# Mutating a nanobody against a peptidase M15A domain protein

The target is a peptidase M15A C-terminal domain-containing protein.

Target sequence: MQVTKHFKLSEFACKDGTQVPEKYQGNVAALCLALEHLRARLGSPVVIISGYRTKEYNRRVGGASKSKHLTASAADVRLSGKSPAEVSACLEELIAEGTIPQGGIGVYPSQNFTHYDVRLSKARWDG

Starting nanobody, numbered sequentially along the chain: QVQLVETGGGLVQAGGSLRLSCAASGNTFSDYVFGWFRQAPGKQRELVAAIDRNGITAYADSVKGRFTISRDNTKGSVYLQMNSLKPEDTAVYYCAAYNYTRGTGSFSYWGRGTQVTVSS

Here is the predicted structure of the unmutated complex.
């Protein structure tokens, strides 16, 4: 299912093969709307490294017990030609403008991705 | 909090058009992403369309090109224009809202729904 202009629901499936549960598809829609702004601002395609995670998969990869990935409210993303820090800075600008929801931003330079979630409270970390 | 009331449902022939309206009352209309969801008999509820506060839209593949979501921030209303209707569009259509500044980051406010029936 194409959720927004540039994002399909299948891109957010758990890496264990589990599709996004129907109850969380609205969360994916909210996330995709925000990610369209990121894509437009930086002018590069957004690759979804990780989206929805089952509880089992989340434990396997060492994810937090209350991870926003568990409800499909988070995405780990990479943009070609952009560093994780550049992606983070763009997300910060978009949040400050009120264009996308406030949430968590995690920067993972060695793994080359940026985490964004729509938790509505500010959270920041380095990976 | 926001309260959502859908109107505009009804019976329409295949190939026809219908416009759904969702009146949103309560505080701060601009703080919400709005969506239309539908549930056909025996099926799970599915996303139809969504629109954020800046007008960026999302559509299910099955309705893209036929349905248009819009919002009127002055009137506090959300609309779903449905063109080229097919029998498989028959469902209860729900207006839903997600608050950018409060809540859980999910659609958590729901209307009662309005029935749309498309006859062949």
């Amino acid at each position: 299912m194409q959720v927004t202009k540039h994002f399909k629901l299948s891109e957010f499936a758990c890496k264990d093969g589990t599709q996004v549960p129907e109850k969380y598809q609205g969360n994916v829609a909210a996330l995709c709307l925000a990610l369209e702004h990121l894509r437009a601002r930086l002018g590069s395609p957004v690759v979804i490294i990780s989206g929805y995670r089952t509880k089992e998969y989340n434990r396997r990869v060492g994810g937090a017990s209350k991870s926003k990935h568990l409800t499909a409210s988070a995405a780990d993303v990479r943009l070609s030609g952009k560093s994780p820090a550049e992606v983070s800075a763009c997300l910060e600008e978009l949040i400050a403008e009120g264009t996308i929801p406030q949430g968590g931003i995690g920067v993972y330079p060695s793994q080359n991705f940026t985490h964004y979630d729509v938790r509505l409270s500010k959270a920041r970390w380095d990976g | 909090q926001v309260q959502l009331v859908e109107t505009g449902g009804g019976l329409v022939q295949a190939g026809g058009s219908l416009r759904l309206s969702c009146a949103a009352s309560g505080n701060t209309f601009s703080d919400y992403v709005f969506g239309w969801f539908r549930q056909a008999p025996g099926k799970q509820r599915e996303l139809v369309a969504a629109i954020d506060r800046n007008g960026i839209t999302a559509y299910a593949d099955s309705v893209k090109g036929r349905f248009t979501i819009s919002r009127d921030n002055t009137k506090g209303s959300v609309y779903l224009q449905m063109n080229s209707l097919k029998p498989e569009d028959t469902a209860v259509y729900y207006c839903a809202a997600y608050n950018y500044t409060r809540g859980t980051g999910s659609f958590s406010y729901w209307g009662r729904g309005t029935q749309v029936t498309v006859s062949s």

All structures and outcomes here are computed predictions of binding, and none has been measured.

## Ile51Trp

Putting tryptophan at position 51, in the nanobody's CDR2, gives a poorer predicted binder than the starting design. The original isoleucine has no consistent contact with the target, and with tryptophan the model cannot settle on how the two proteins fit together.

In nanobodies this position usually points into the body of the domain. A bulky indole ring there may distort CDR2, though the contacts offer no direct explanation. The starting design remains the baseline.

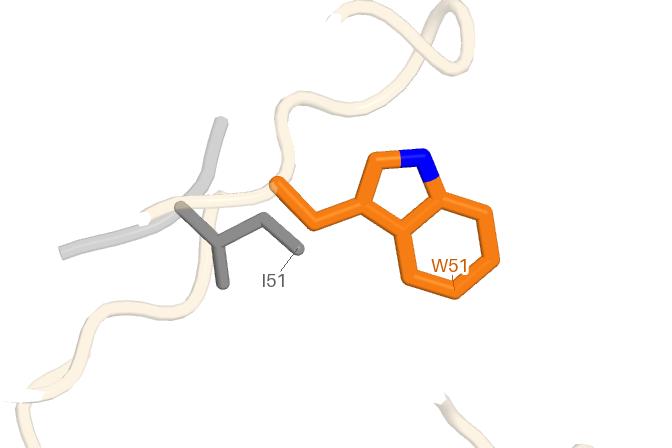
Ile51Trp with the old side chain in gray and the new one in orange; target residues are blue in these close-ups, but none is near enough to appear here. Dashes in these pictures mark polar contacts in a single prediction; a bond that most other predictions lack is treated as absent in the text.

## Asn54Leu

With leucine in place of Asn54, also in CDR2, the variant ranks about level with the baseline. The asparagine rests against the target's His37, on a helix. Leucine keeps that contact and also reaches Thr99, in a nearby target loop.

Leucine is close to asparagine in size and shape, but its side chain cannot form hydrogen bonds. The site seems to tolerate a nonpolar group without rewarding the extra contact. The baseline keeps Asn54.

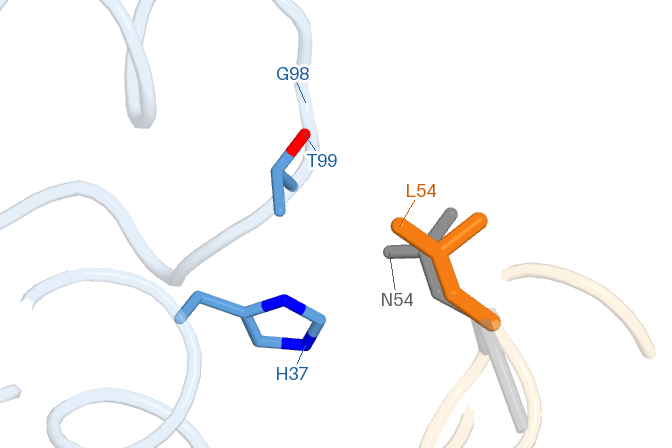
Asn54Leu beside the target's His37, Gly98 and Thr99.

## Asn99Val

The CDR3 mutation Asn99Val ranks worse than the baseline. The nanobody's Asn99 only grazes the target's Leu120, yet the valine variant can no longer be placed on the target with confidence.

Losing so faint a contact hardly explains that. Valine is hydrophobic and branches right next to the backbone, so it may change the shape that CDR3 prefers. The mutation is dropped.

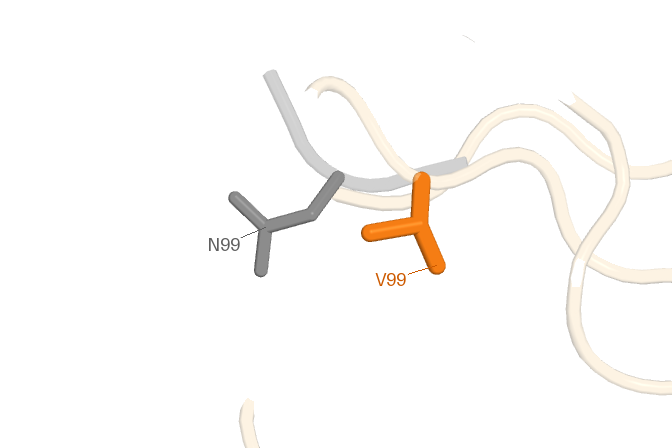
Asn99Val, with no target residue close enough to draw.

## Tyr98Lys

Changing CDR3's Tyr98 to lysine makes a much poorer predicted binder. The tyrosine lies against Ala30 on a target helix, while the lysine variant has no reliable modelled arrangement with the target.

Ala30 has the nonpolar target residues Pro101, Val118 and Leu120 nearby. A broad aromatic ring suits such surroundings, whereas lysine is narrow, flexible and costly to pull out of water. The likely trouble is lost packing, an unwelcome charge or both. Tyr98 stays.

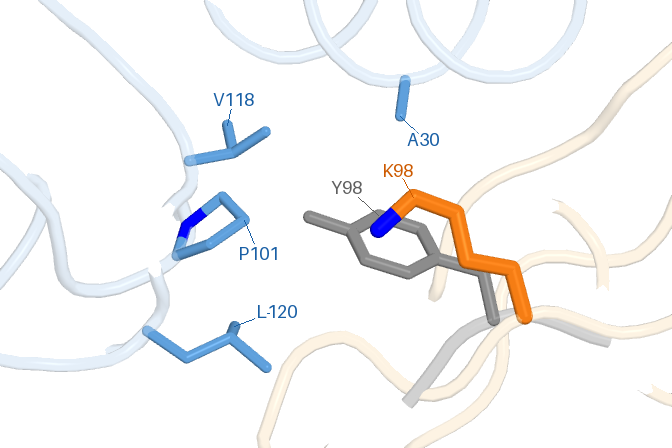
Tyr98Lys among the target's Ala30, Pro101, Val118 and Leu120.

## Asn54Ile

Isoleucine at CDR2 position 54 is predicted to bind worse than the baseline. Where asparagine sits against the target's His37, this variant leaves the model unsure of the complex, so there are no new contacts to trust.

Leucine has the same atoms and was tolerated, which argues against hydrophobicity as the cause. Isoleucine branches one carbon closer to the backbone, and that shape may fit this part of the loop poorly. The baseline is unchanged.

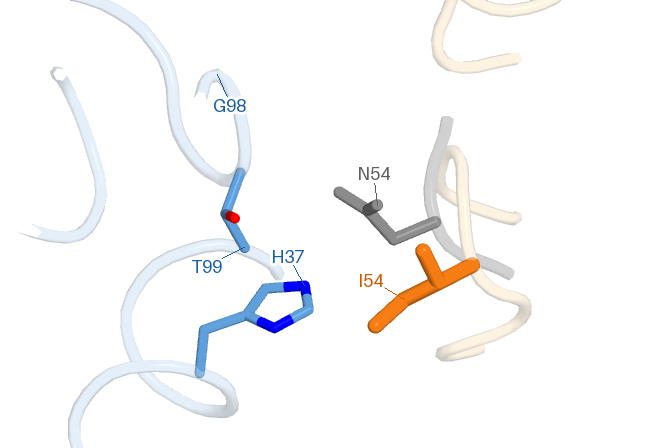
Asn54Ile next to His37, Gly98 and Thr99 of the target.

## Ile56Leu

Swapping CDR2's Ile56 for leucine yields a better predicted binder. Both side chains nestle against the same stretch of target helix, at Leu33, Glu36 and His37. Elsewhere, the framework residue Asp61 loses its packing contact with the target's Gln2.

Since position 56 keeps its partners, the contacts alone do not account for the gain. Moving the branch point outward may let the side chain sit more comfortably on the helix while remaining nonpolar enough for Leu33. Ile56Leu becomes part of the baseline.

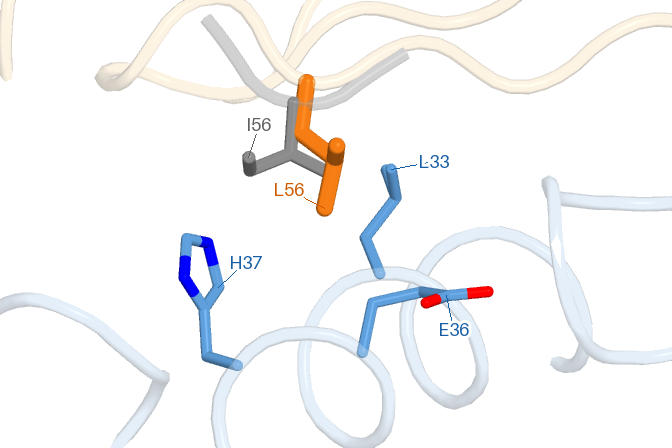
Ile56Leu against the target's Leu33, Glu36 and His37.

## Asn99Leu

Leucine at CDR3 position 99 ranks worse than the baseline, which now carries Leu56. Like asparagine, it only brushes the target's Leu120. Away from the mutation, the framework's Gln44 loses contact with the target's Glu22.

Having a leucine nearby on the target does not produce a useful hydrophobic pairing here. Valine and leucine differ in branching and both fare worse, so the position may favor a polar side chain. Asn99 is retained.

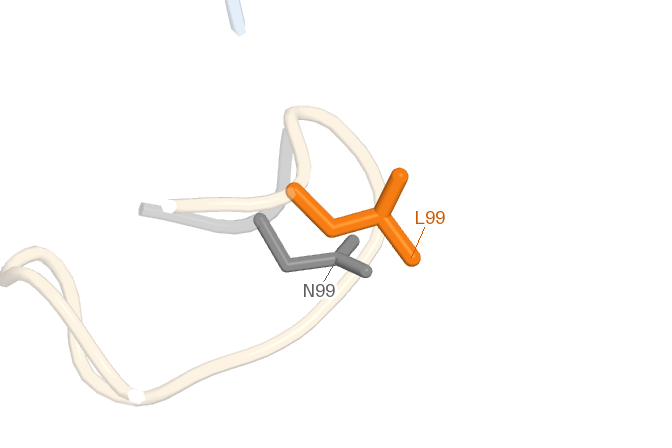
Asn99Leu, with no part of the target near enough to be shown.

## Phe107Gly

Replacing Phe107 in CDR3 with glycine gives a variant predicted to bind far worse. The phenylalanine ring covers the target's Gly26, and without it the model finds no convincing way to dock the nanobody.

A glycine in a helix leaves a flat patch of exposed backbone, which an aromatic ring can approach closely. Removing the ring probably leaves that patch less well covered, and may loosen CDR3 too. The baseline keeps Phe107.

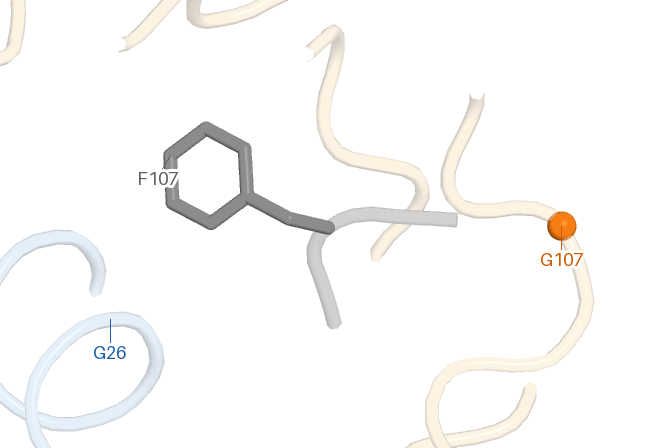
Phe107Gly near the target's Gly26, with the variant laid onto the earlier design's pose.

## Ala50Phe

Phenylalanine in place of Ala50, at the start of CDR2, ranks far worse. The alanine makes only glancing contact with the target's Leu33, and the position of the phenylalanine variant on the target is uncertain.

A light contact does not always mean there is room to grow. The target helix bearing Ala29, Ala30 and Leu33 runs close by, and a rigid ring probably collides with it or with neighboring nanobody side chains. Ala50 stays.

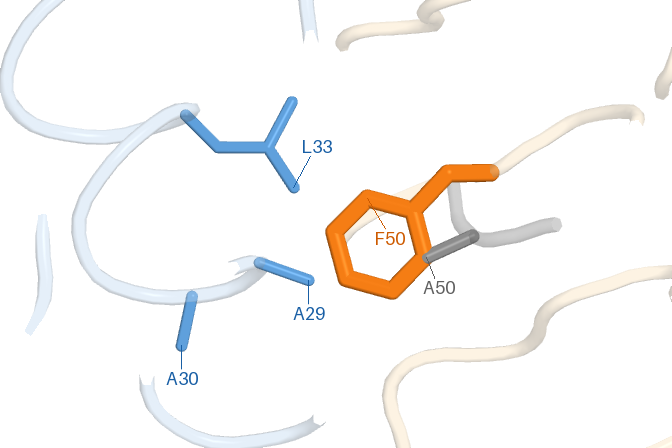
Ala50Phe facing Ala29, Ala30 and Leu33 on the target.

## Gly105Leu

The CDR3 variant Gly105Leu is a much poorer predicted binder than the baseline. Gly105 skims the target's Asn27, Ser73, Val118 and Leu120. With leucine there, no dependable model of the complex emerges.

Glycine lets a loop pass very close to another surface and can adopt backbone angles that other residues resist. Leucine may be too large for the space, or it may prevent the bend this loop needs. It is not carried forward.

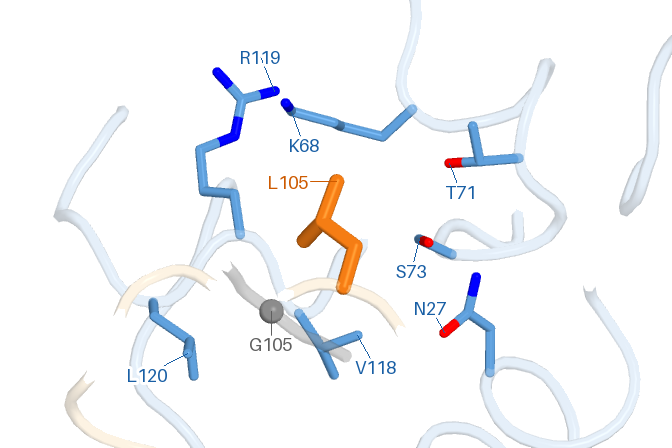
Gly105Leu with the surrounding target residues, including Asn27, Ser73, Val118 and Leu120.

## Asn54Arg

With arginine at CDR2 position 54, the nanobody is predicted to bind better. Asparagine rests against the target's His37 alone. Arginine preserves that contact, lies along the target's Thr99, and forms hydrogen bonds to Thr99 and to the backbone of Glu97. Elsewhere, the nanobody's Tyr98 loses a contact with the target's Leu120.

Leucine also reached Thr99 and brought no gain, so the hydrogen bonds are the likelier source of the improvement. Arginine combines a long stem that can pack with a tip rich in hydrogen bond donors. Its bond to Glu97 involves the backbone, so it is not a salt bridge. Arg54 joins Leu56 in the baseline.

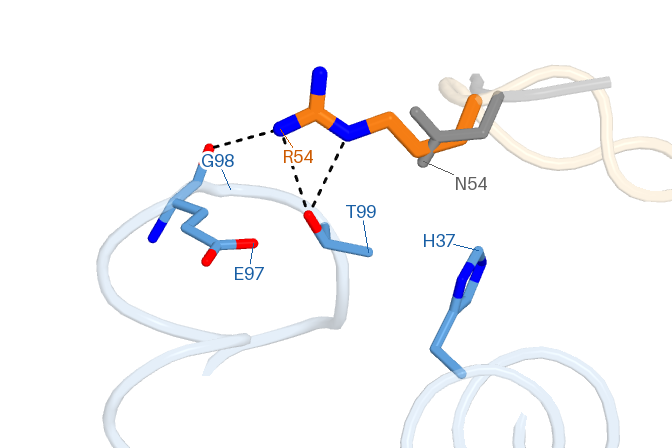
Asn54Arg alongside the target's His37, Glu97, Gly98 and Thr99.

## Arg54Gly

Cutting the new Arg54 back to glycine makes the design rank worse. The packing against the target's His37 and Thr99 disappears, as do the hydrogen bonds to Thr99 and the Glu97 backbone. Glycine makes no lasting contact in their place.

This supports the idea that the arginine side chain does useful work, and that a flexible backbone is no substitute. The baseline keeps Arg54.

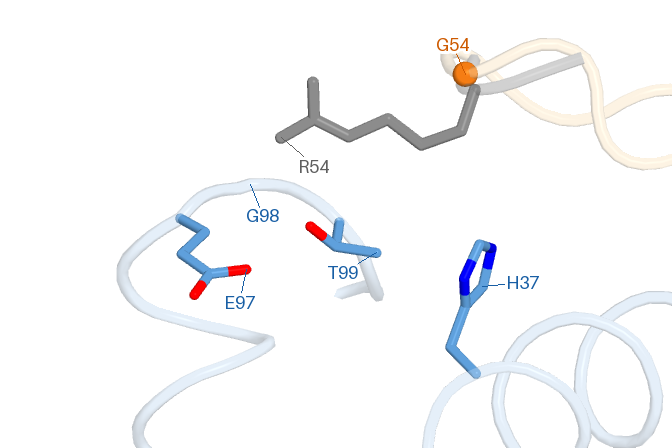
Arg54Gly with His37, Glu97, Gly98 and Thr99 of the target.

## Phe107Ile

Isoleucine at CDR3 position 107 produces a far poorer predicted binder. It still touches the target's Gly26, as phenylalanine does, but the surrounding interface shifts. The nanobody's Phe37 loses Gly26, Arg54 stops packing against His37, and Tyr100 loses the target's Ile100.

New contacts appear, evidently without making up the difference: Arg45 forms a backbone hydrogen bond to the target's Glu22, Asp52 meets Leu33, and Ala58 meets Thr4. Taken with the glycine variant, this suggests that hydrophobic character is not enough and that the flat ring helps seat the whole nanobody. Phe107 stays.

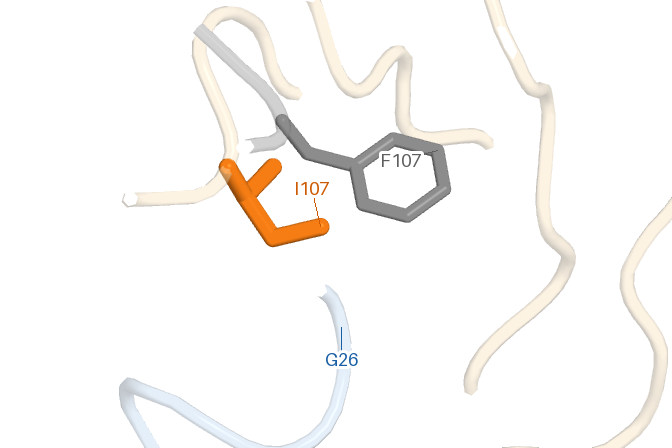
Phe107Ile opposite the target's Gly26.

## Gly105Lys

Lysine in place of CDR3's Gly105 is predicted to bind much worse. In the current baseline, the glycine backbone forms a hydrogen bond to the target's Ser73. Lysine gives up that bond, leans on Leu120 and brings its positive charge near the target's Lys68. The framework's Phe37 also loses contact with Gly26.

Charge repulsion may add to the penalty, but uncharged leucine fared badly here too. The explanation that fits both is that this spot needs glycine's small size or backbone freedom. Gly105 is kept.

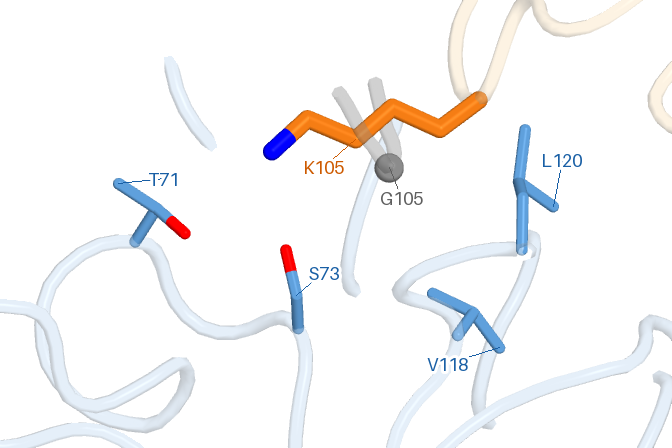
Gly105Lys near the target's Thr71, Ser73, Val118 and Leu120.

## Asn99Ser

Serine at CDR3 position 99 makes a far better predicted binder. Both the old asparagine and the new serine have only a faint contact with the target's Leu120, so the contacts do not explain the gain.

The series at this position offers a clue: hydrophobic valine and leucine rank below asparagine, while the smaller, polar serine ranks well above it. Serine may help CDR3 adopt a shape that presents the neighboring Tyr98 and Tyr100 to the target. Ser99 enters the baseline with Arg54 and Leu56.

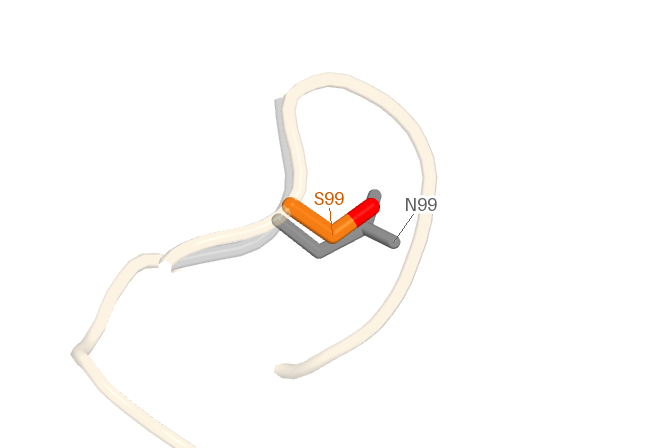
Asn99Ser, with no target residue within drawing distance.

## Ser106Pro

Changing CDR3's Ser106 to proline ranks better than the baseline. Serine only brushes the target's Asn27, whereas the proline ring fits against Asn27, Ala30 and Val118.

The neighbors adjust as well. The nanobody's Tyr100 gains a hydrogen bond from its backbone to that of the target's Gln102, and Tyr98 trades contact with Val118 for Leu120. In the framework, Asp61 loses packing with Gln2, and Glu46 comes near the target's Glu22, a potentially repulsive pairing.

Proline probably helps both by filling a largely nonpolar spot and by stiffening the loop, though this variant cannot separate those effects. The mutation is kept.

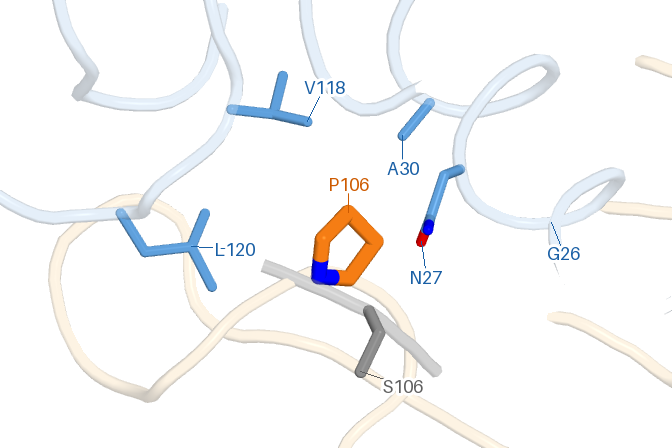
Ser106Pro with the target's Gly26, Asn27, Ala30, Val118 and Leu120.

## Asn54Arg + Ile56Leu + Asn99Ser + Ser106Pro

The best design overall combines these four mutations. It is a far better predicted binder than the starting nanobody, and its interface is modelled with confidence.

Final sequence: QVQLVETGGGLVQAGGSLRLSCAASGNTFSDYVFGWFRQAPGKQRELVAAIDRRGLTAYADSVKGRFTISRDNTKGSVYLQMNSLKPEDTAVYYCAAYSYTRGTGPFSYWGRGTQVTVSS

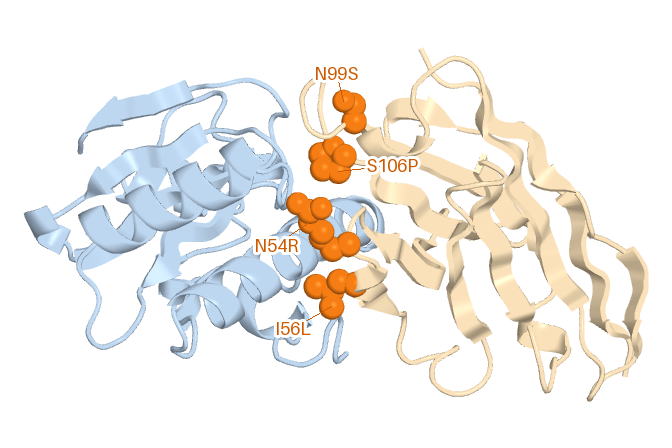
The whole final complex, with the target in pale blue, the nanobody in pale orange and the side chains that differ from the start as orange spheres.

## What the predictions favor against this target

The center of the modelled interface is the target's helical surface from Gly26 to His37. The predictions favor aromatic rings over its small residues, with the nanobody's Phe107 on Gly26 and Tyr98 on Ala30. Pro106 fits against Asn27, Ala30 and Val118, and leucine is preferred to isoleucine at position 56, against Leu33, Glu36 and His37.

Around this center, hydrogen bonds matter. Position 54 favors arginine, a long donor that reaches the target's Thr99 and Glu97 backbone. Other bonds in the final model were never probed by mutation: the nanobody's Asp52 to His37, Arg53 to Gly98, Tyr100 to Gln102, Arg102 to Leu120, and Tyr59, Asp61 and Lys64 to the backbone of the target's N-terminal residues.

Positions with little direct contact have preferences too. The predictions favor small, polar serine at 99, glycine at 105, alanine at 50 and isoleucine at 51. They argue against added bulk at 50, 51 and 105, hydrophobic side chains at 99, isoleucine or glycine at 54, and giving up the aromatic rings at 98 and 107.